# Side-chain requirements for a minibinder against a YecA family protein

A helical surface that mixes acidic side chains with histidines and nonpolar groups poses a chemical problem: a binder must cover the nonpolar parts without stripping water from charges it cannot pair. The site considered here, on a YecA family protein from Gammaproteobacteria, is such a surface.

Target sequence: MSNKISRFDLYANIGLAQGALTSPSALQGWLTGYVCSGARLSKKQWLEASAEYLGLPETWNDKSKLPVLGFYQDELRNIEGEDMDYQLLLPSDESDFTVRMQAFAEWAKGFLDGFGASGRIDESDLTEDVMEVLKHYDAFSYGIEDDDLDEDSERLFTELVEHARVTAMFMFYHFNQQQEPKLH

The starting minibinder has 92 residues and meets the target mainly through its first and fifth helices.

Starting sequence: SRLREEVKDMLQSFIRSFLKELNEDFPEEIAGMSLEEQIDFLLENVKDDEDAAREIIEYLERYKETGDYPFLYRVLAAFLKYIIKVRREESE

Computed backbone of the complex, before any changes:
Amino acid sequence: MSNKISRFDLYANIGLAQGALTSPSALQGWLTGYVCSGARLSKKQWLEASAEYLGLPETWNDKSKLPVLGFYQDELRNIEGEDMDYQLLLPSDESDFTVRMQAFAEWAKGFLDGFGASGRIDESDLTEDVMEVLKHYDAFSYGIEDDDLDEDSERLFTELVEHARVTAMFMFYHFNQQQEPKLH
Amino acid sequence: SRLREEVKDMLQSFIRSFLKELNEDFPEEIAGMSLEEQIDFLLENVKDDEDAAREIIEYLERYKETGDYPFLYRVLAAFLKYIIKVRREESE
């Protein structure tokens, strides 16, 4: 069947069914920032944190738990992999430009919230390059009001999304410079 | 436009940071180079790894054909992949 639902729509629907107040773009940003700081969550901690960040009035129901746990596993695998498979989770290119810009801003806000939430990062860990990335994400989180949706605006958006993607992978590498796992 | 120039400046700053990661002795001459010259230095740092060099050249050719800056970020992602590989091998 050619009727496959996108990852964005899948997780948007799961969140909406339980009263989510924000998008899967925000959730992905939060998780990305959290793991970039070097921190990890147990299954129970992730289910609690994700429900809280999405603003759910209750915990995840049983049918949502497996996909939500899979979200954590998939995102961590993508950003830690050597193939640079991490992609921002945004509405499709067929969605309105303003909707896509808002989701991108929500991703950036999420990243900043998650990066700070772990409590692992202190001021001495912030090199000039790291601070520059965080300043860019702060700017993205406010959104850019654009009265004109011309081709330059779409091209710039694509460039900023790629910037965020590559710098997020850099942030992950920077704070997760563990050598090959040493299994003893 | 002015915004495109700001994006280009951000790219050049990021390339400088990547080159510093691999070569602590390459600080100042690189800052005066054009974006394309900086990418040529990036290629010199990976040329002994045929797979990495091929991947970077492929995305660079896409950039030259289209002018689309996302291909330059893919060049940087390929270079980051190479840096990670080198650092892991040095730890052994």

Each design makes one substitution in the parent sequence, meaning the best sequence so far, and is compared with it. All structures and outcomes are computed rather than measured, and may be mistaken.

## 1. I84L

In the binder's fifth helix, I84 rests against target Y173. Replacing it with its isomer leucine weakens predicted binding, and the model no longer places the binder with confidence. The position of the side-chain branch may matter beside this ring, but there is no reliable structure to confirm that.

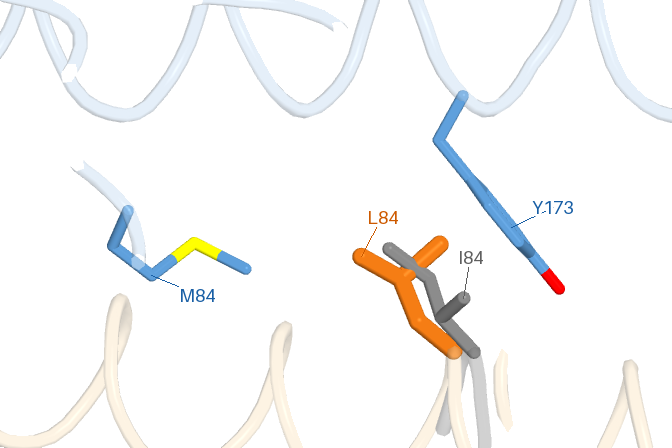
I84L beside target M84 and Y173, with the old side chain in gray, the new one in orange and target residues in blue. Throughout, dashed lines are the polar contacts of just the one model drawn; only those that persist from model to model count as bonds in the text.

## 2. E92L

The binder's terminal residue, E92, has no consistent partner on the target. With leucine here, predicted binding is far weaker. No dependable arrangement of the complex emerges, and the contacts do not explain so large an effect.

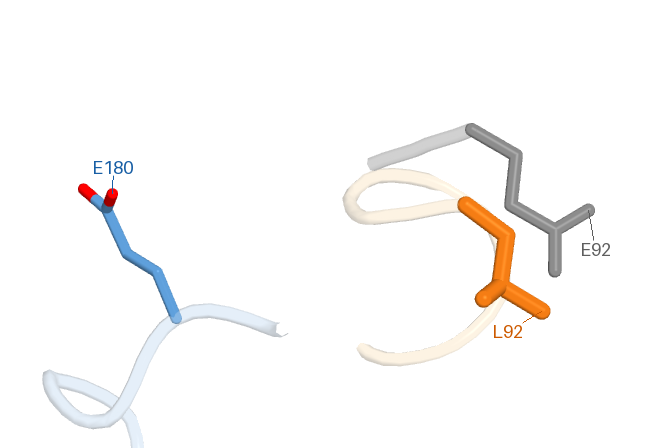
E92L shown with target E180.

## 3. S17I

S17, in the binder's first helix, hydrogen-bonds to target D129. Isoleucine in its place is expected to help, and S17I enters the parent sequence. The new side chain lies against target D129 and F170, suggesting that covering the aromatic ring is worth more than the hydrogen bond. Elsewhere, binder E21 settles against target Y173, while binder P70 and R74 lose contact with target E162.

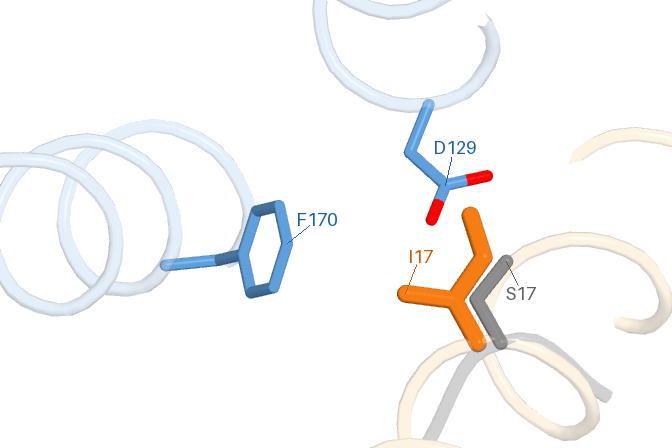
S17I with target D129 and F170.

## 4. M10G

Binder M10 reaches from the first helix to target H136 and H163. Reducing it to glycine gives a design that is inferior by the score. G10 only grazes the histidines, and the binder shifts, gaining contacts near its N-terminus but losing others, including that of its F18 with target F170. Methionine probably fills space that keeps the helix seated, and glycine may also destabilize the helix itself.

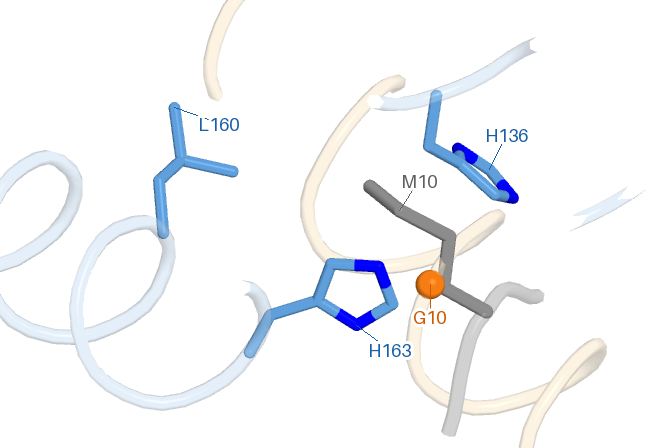
M10G with target H136, L160 and H163.

## 5. F18D

The ring of binder F18, also in the first helix, meets target V166 and F170. Substituting aspartate is expected to hurt greatly. The binder's placement becomes uncertain, plausibly because a short, charged group cannot cover this nonpolar patch and is costly to bury against it.

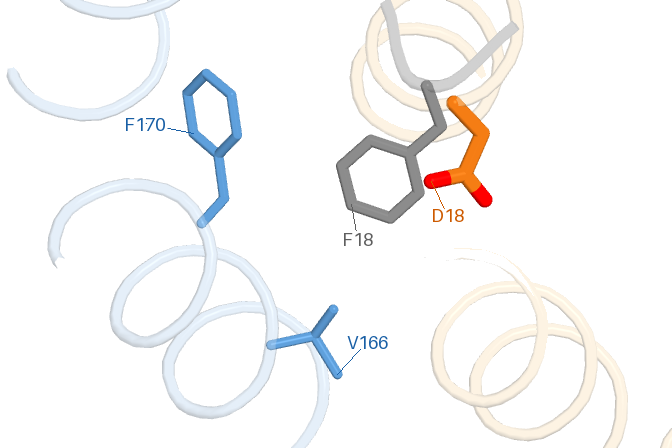
F18D with target V166 and F170.

## 6. E21G

Binder E21 both leans on target Y173 and hydrogen-bonds to it. When it becomes glycine, predicted binding is weaker. Position 21 loses all steady contact, and a new hydrogen bond from binder R87 to the same tyrosine evidently does not compensate. Lost packing and a more flexible first helix are both possible causes.

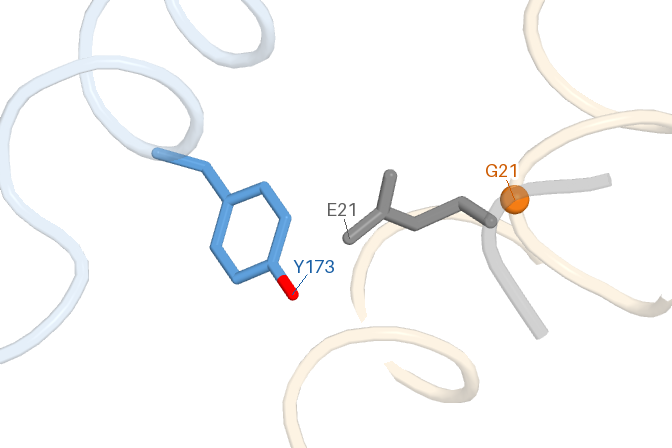
E21G with target Y173.

## 7. P70I

Near the start of the binder's fifth helix, P70 touches target T158 and E159. Isoleucine makes predicted binding far stronger, so P70I joins S17I in the parent sequence. I70 keeps both contacts and extends to target E162, while binder Y69 gains a backbone hydrogen bond with target E159. Isoleucine probably covers more of the glutamates' carbon stems, and removing the proline ring may let the neighboring backbone sit more favorably.

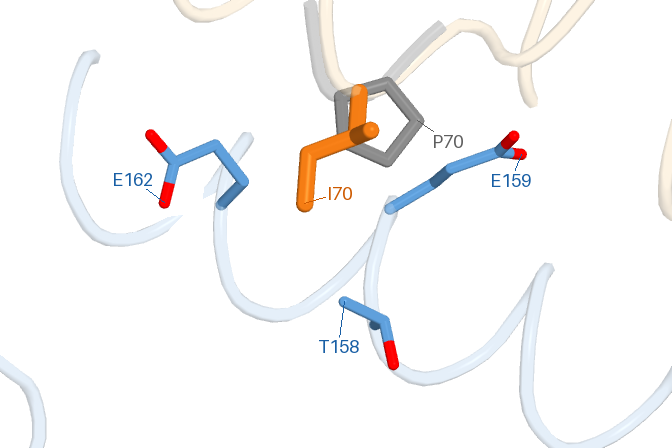
P70I with target T158, E159 and E162.

## 8. R74Q

In the current parent model, binder R74 forms a salt bridge from the fifth helix to target E162, while lying near the like-charged target R165. Neutral glutamine is expected to hurt. Q74 scarcely reaches E162, and binder F14 and F18 lose contact with target V133 and V166, respectively. The attraction may outweigh the repulsion, although this salt bridge comes and goes between models.

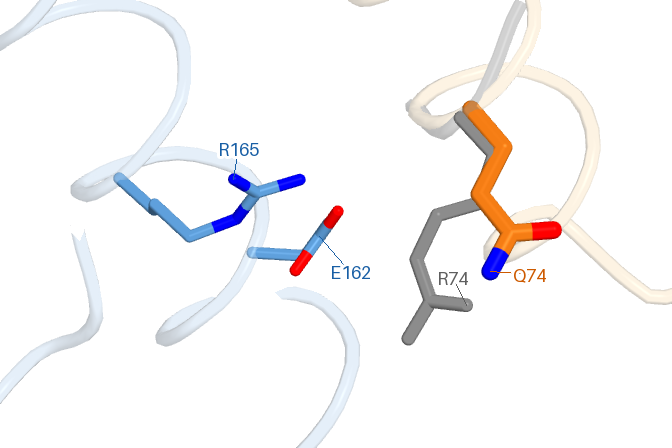
R74Q with target E162 and R165.

## 9. G67Y

G67 lies in the binder loop before the fifth helix and makes no lasting target contact. The tyrosine variant is inferior by the score. Y67 finds no partner either, and the adjacent binder D68 loses its salt bridge with target R155. Glycine may permit a loop shape that positions this aspartate.

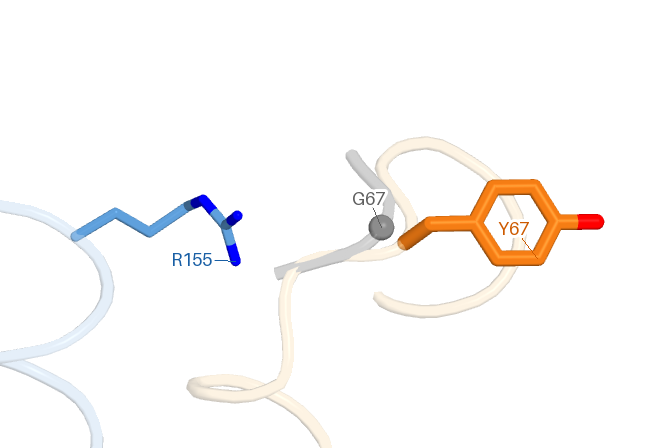
G67Y with target R155.

## 10. F14L

Binder F14, midway along the first helix, contacts target V133, V166, T167 and F170. With leucine, predicted binding is stronger, and F14L is carried forward alongside S17I/P70I. L14 sits against target H163 and T167, and binder E21 now also reaches target F170. The smaller side chain may let the helices fit together more easily, though the contacts alone do not establish why it is favored.

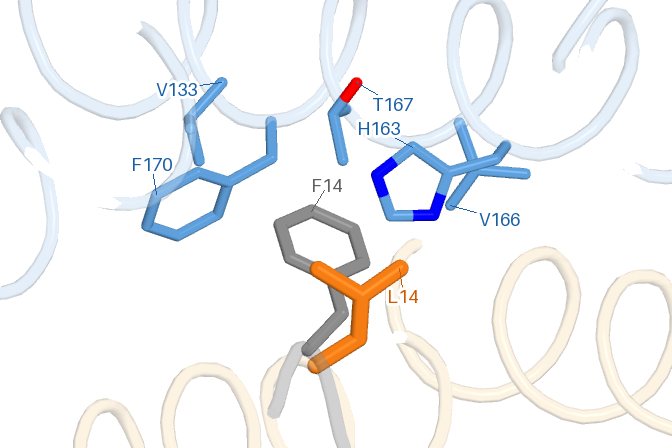
F14L with target V133, H163, V166, T167 and F170.

## 11. A77Q

From the binder's fifth helix, A77 only brushes target M84, R165 and V166. Lengthening it to glutamine leaves predicted binding about the same, and alanine stays. Q77 presses against M84 and hydrogen-bonds to R165, gains perhaps offset by the cost of ordering and dehydrating a flexible polar side chain.

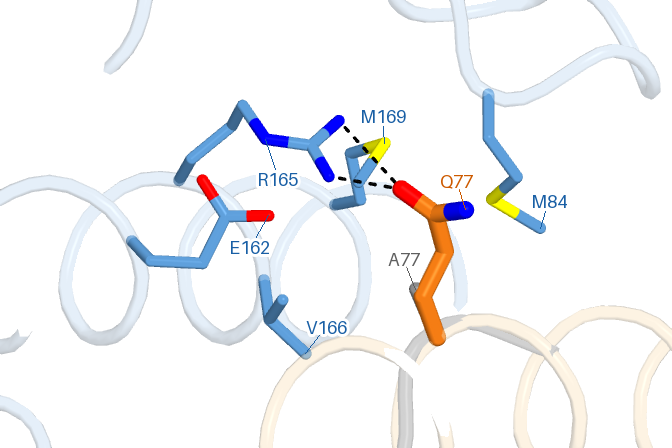
A77Q with target M84, E162, R165, V166 and M169.

## 12. I17K

Binder I17 lies against target D129 and F170. A lysine here is comparable by the score and is not adopted. K17 preserves both contacts and adds a salt bridge to target E132, while binder M10 loses touch with target F140. The lysine's methylene chain appears to stand in for isoleucine, with no net benefit from the charge.

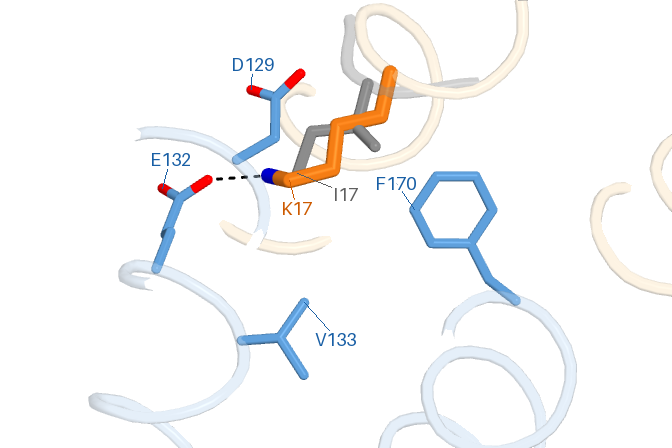
I17K with target D129, E132, V133 and F170.

## 13. K81R

K81, in the binder's fifth helix, touches M84 in a target loop. Arginine is expected neither to help nor to hurt, so the parent sequence keeps lysine. R81 retains that contact and adds a hydrogen bond to the backbone of target E82 and a salt bridge with target D83. Competition from water may leave these bonds worth little.

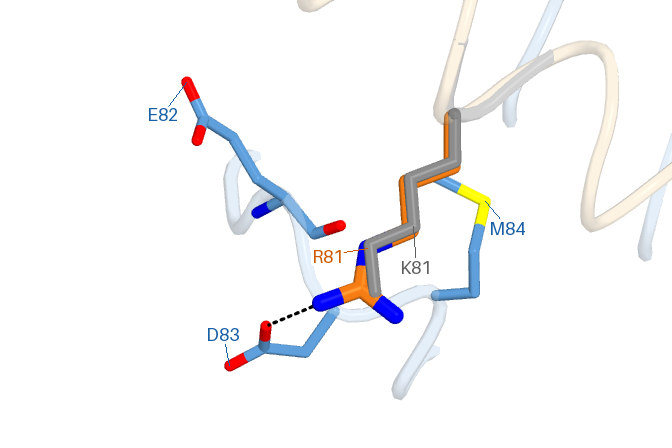
K81R with target E82, D83 and M84.

## 14. I17V

This substitution shortens binder I17, which contacts target D129 and F170, to valine. Predicted binding is essentially unchanged, and isoleucine remains. V17 reaches the same partners. Isoleucine, lysine and valine all offer F170 more hydrocarbon than serine does, which may be the main requirement here.

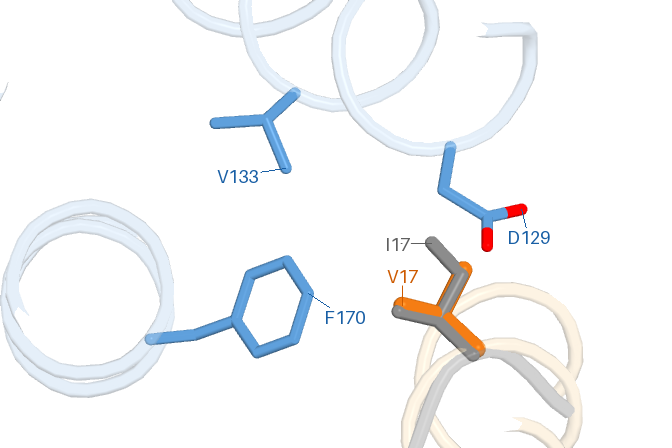
I17V with target D129, V133 and F170.

## 15. E21Y

Binder E21 now lies along target F170 and Y173 and hydrogen-bonds to the latter. The design with tyrosine is about level with the parent sequence by the score and is not kept. Y21 covers both rings and bonds to target H174 instead, while binder L80 and I83 lose contact with target M84 and Y173, respectively. Taken with E21G, this suggests that reaching the rings matters more than carrying a charge.

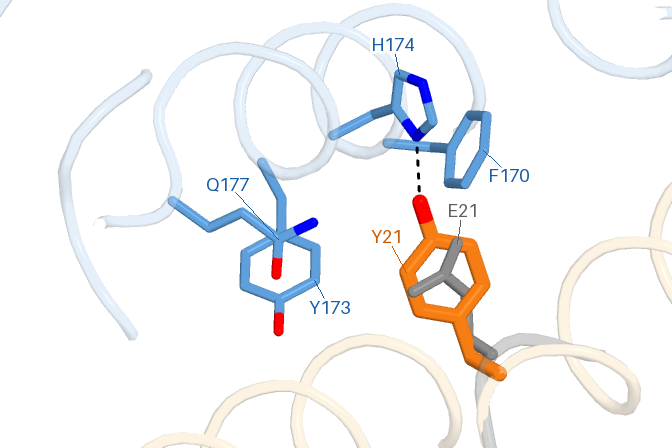
E21Y with target F170, Y173, H174 and Q177.

## 16. F18W

Binder F18, set against target V166 and F170, is here enlarged to tryptophan. Predicted binding weakens. W18 has the same partners, so the contacts offer no clear explanation. The bulkier indole may fit less comfortably in a space suited to a phenyl ring.

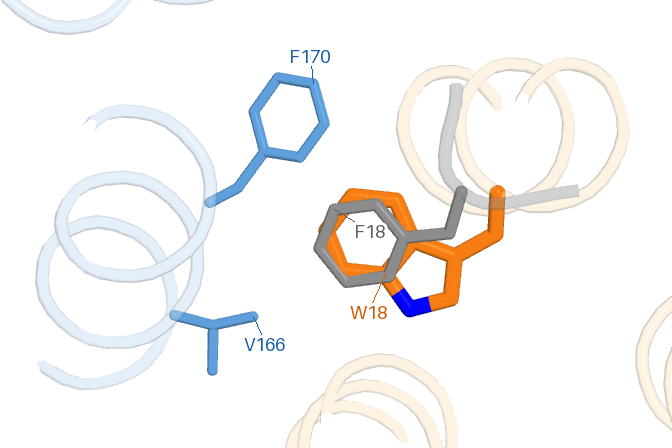
F18W with target V166 and F170.

## 17. K20R

In the binder's first helix, K20 forms a salt bridge with target D129. Exchanging it for arginine makes no appreciable difference to predicted binding, and lysine is retained. R20 keeps the bridge and also rests against the aspartate, while binder E21 moves its hydrogen bond from target Y173 to H174. Either cation seems adequate.

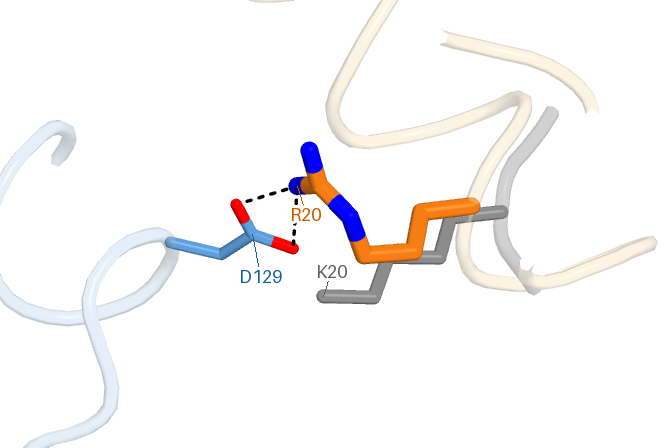
K20R with target D129.

## 18. Y73I

Binder Y73 projects from the fifth helix onto target E159, E162 and H163, and hydrogen-bonds to the histidine. Isoleucine is expected to hurt. I73 touches the same residues but cannot form that bond, so the loss probably reflects the missing hydroxyl, the missing flat ring, or both.

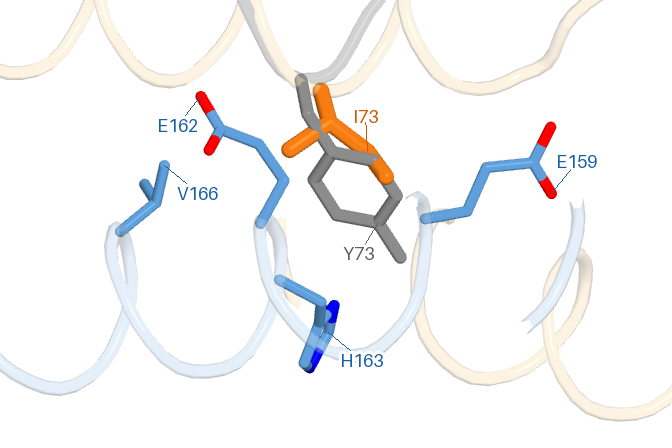
Y73I with target E159, E162, H163 and V166.

## The resulting design and the preferences of the site

The best design overall carries F14L/S17I/P70I. Its predicted binding is far stronger than that of the starting sequence, and its interface is modelled with confidence.

Final sequence: SRLREEVKDMLQSLIRIFLKELNEDFPEEIAGMSLEEQIDFLLENVKDDEDAAREIIEYLERYKETGDYIFLYRVLAAFLKYIIKVRREESE

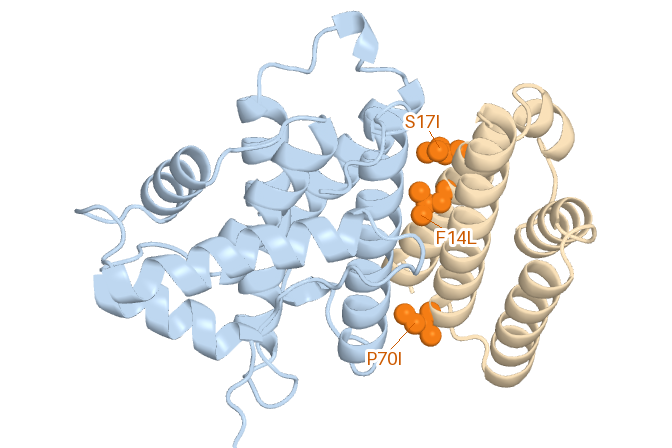
The whole final complex, with the target in pale blue, the binder in pale orange and the side chains changed by F14L/S17I/P70I as orange spheres.

Although the site is rich in acidic residues, the predictions favor well-fitted aliphatic side chains over additional polar side-chain bonds. On the binder's first helix, they favor methionine over glycine at 10, against target H136 and H163, and leucine over phenylalanine at 14, against target H163 and T167. Around target F170 and Y173, they favor a binder with isoleucine, valine or lysine at 17, phenylalanine at 18, and a side chain with reach, such as glutamate or tyrosine, at 21. Lysine or arginine at binder position 20 pairs with target D129.

On the binder's fifth helix, the largest predicted gain comes from isoleucine at 70, lying across target E159 and E162. The models also favor keeping binder Y73 for target H163, binder R74 near target E162, and binder I84 against target Y173. Extra polar bonds from binder positions 77 and 81 bring no evident advantage.

The binder changes to avoid, according to these predictions, are glycine at 10 or 21, aspartate or tryptophan at 18, isoleucine at 73, glutamine at 74 and leucine at 84. The predictions also favor leaving binder G67 and E92 in place over the replacements tried, even though neither steadily touches the target.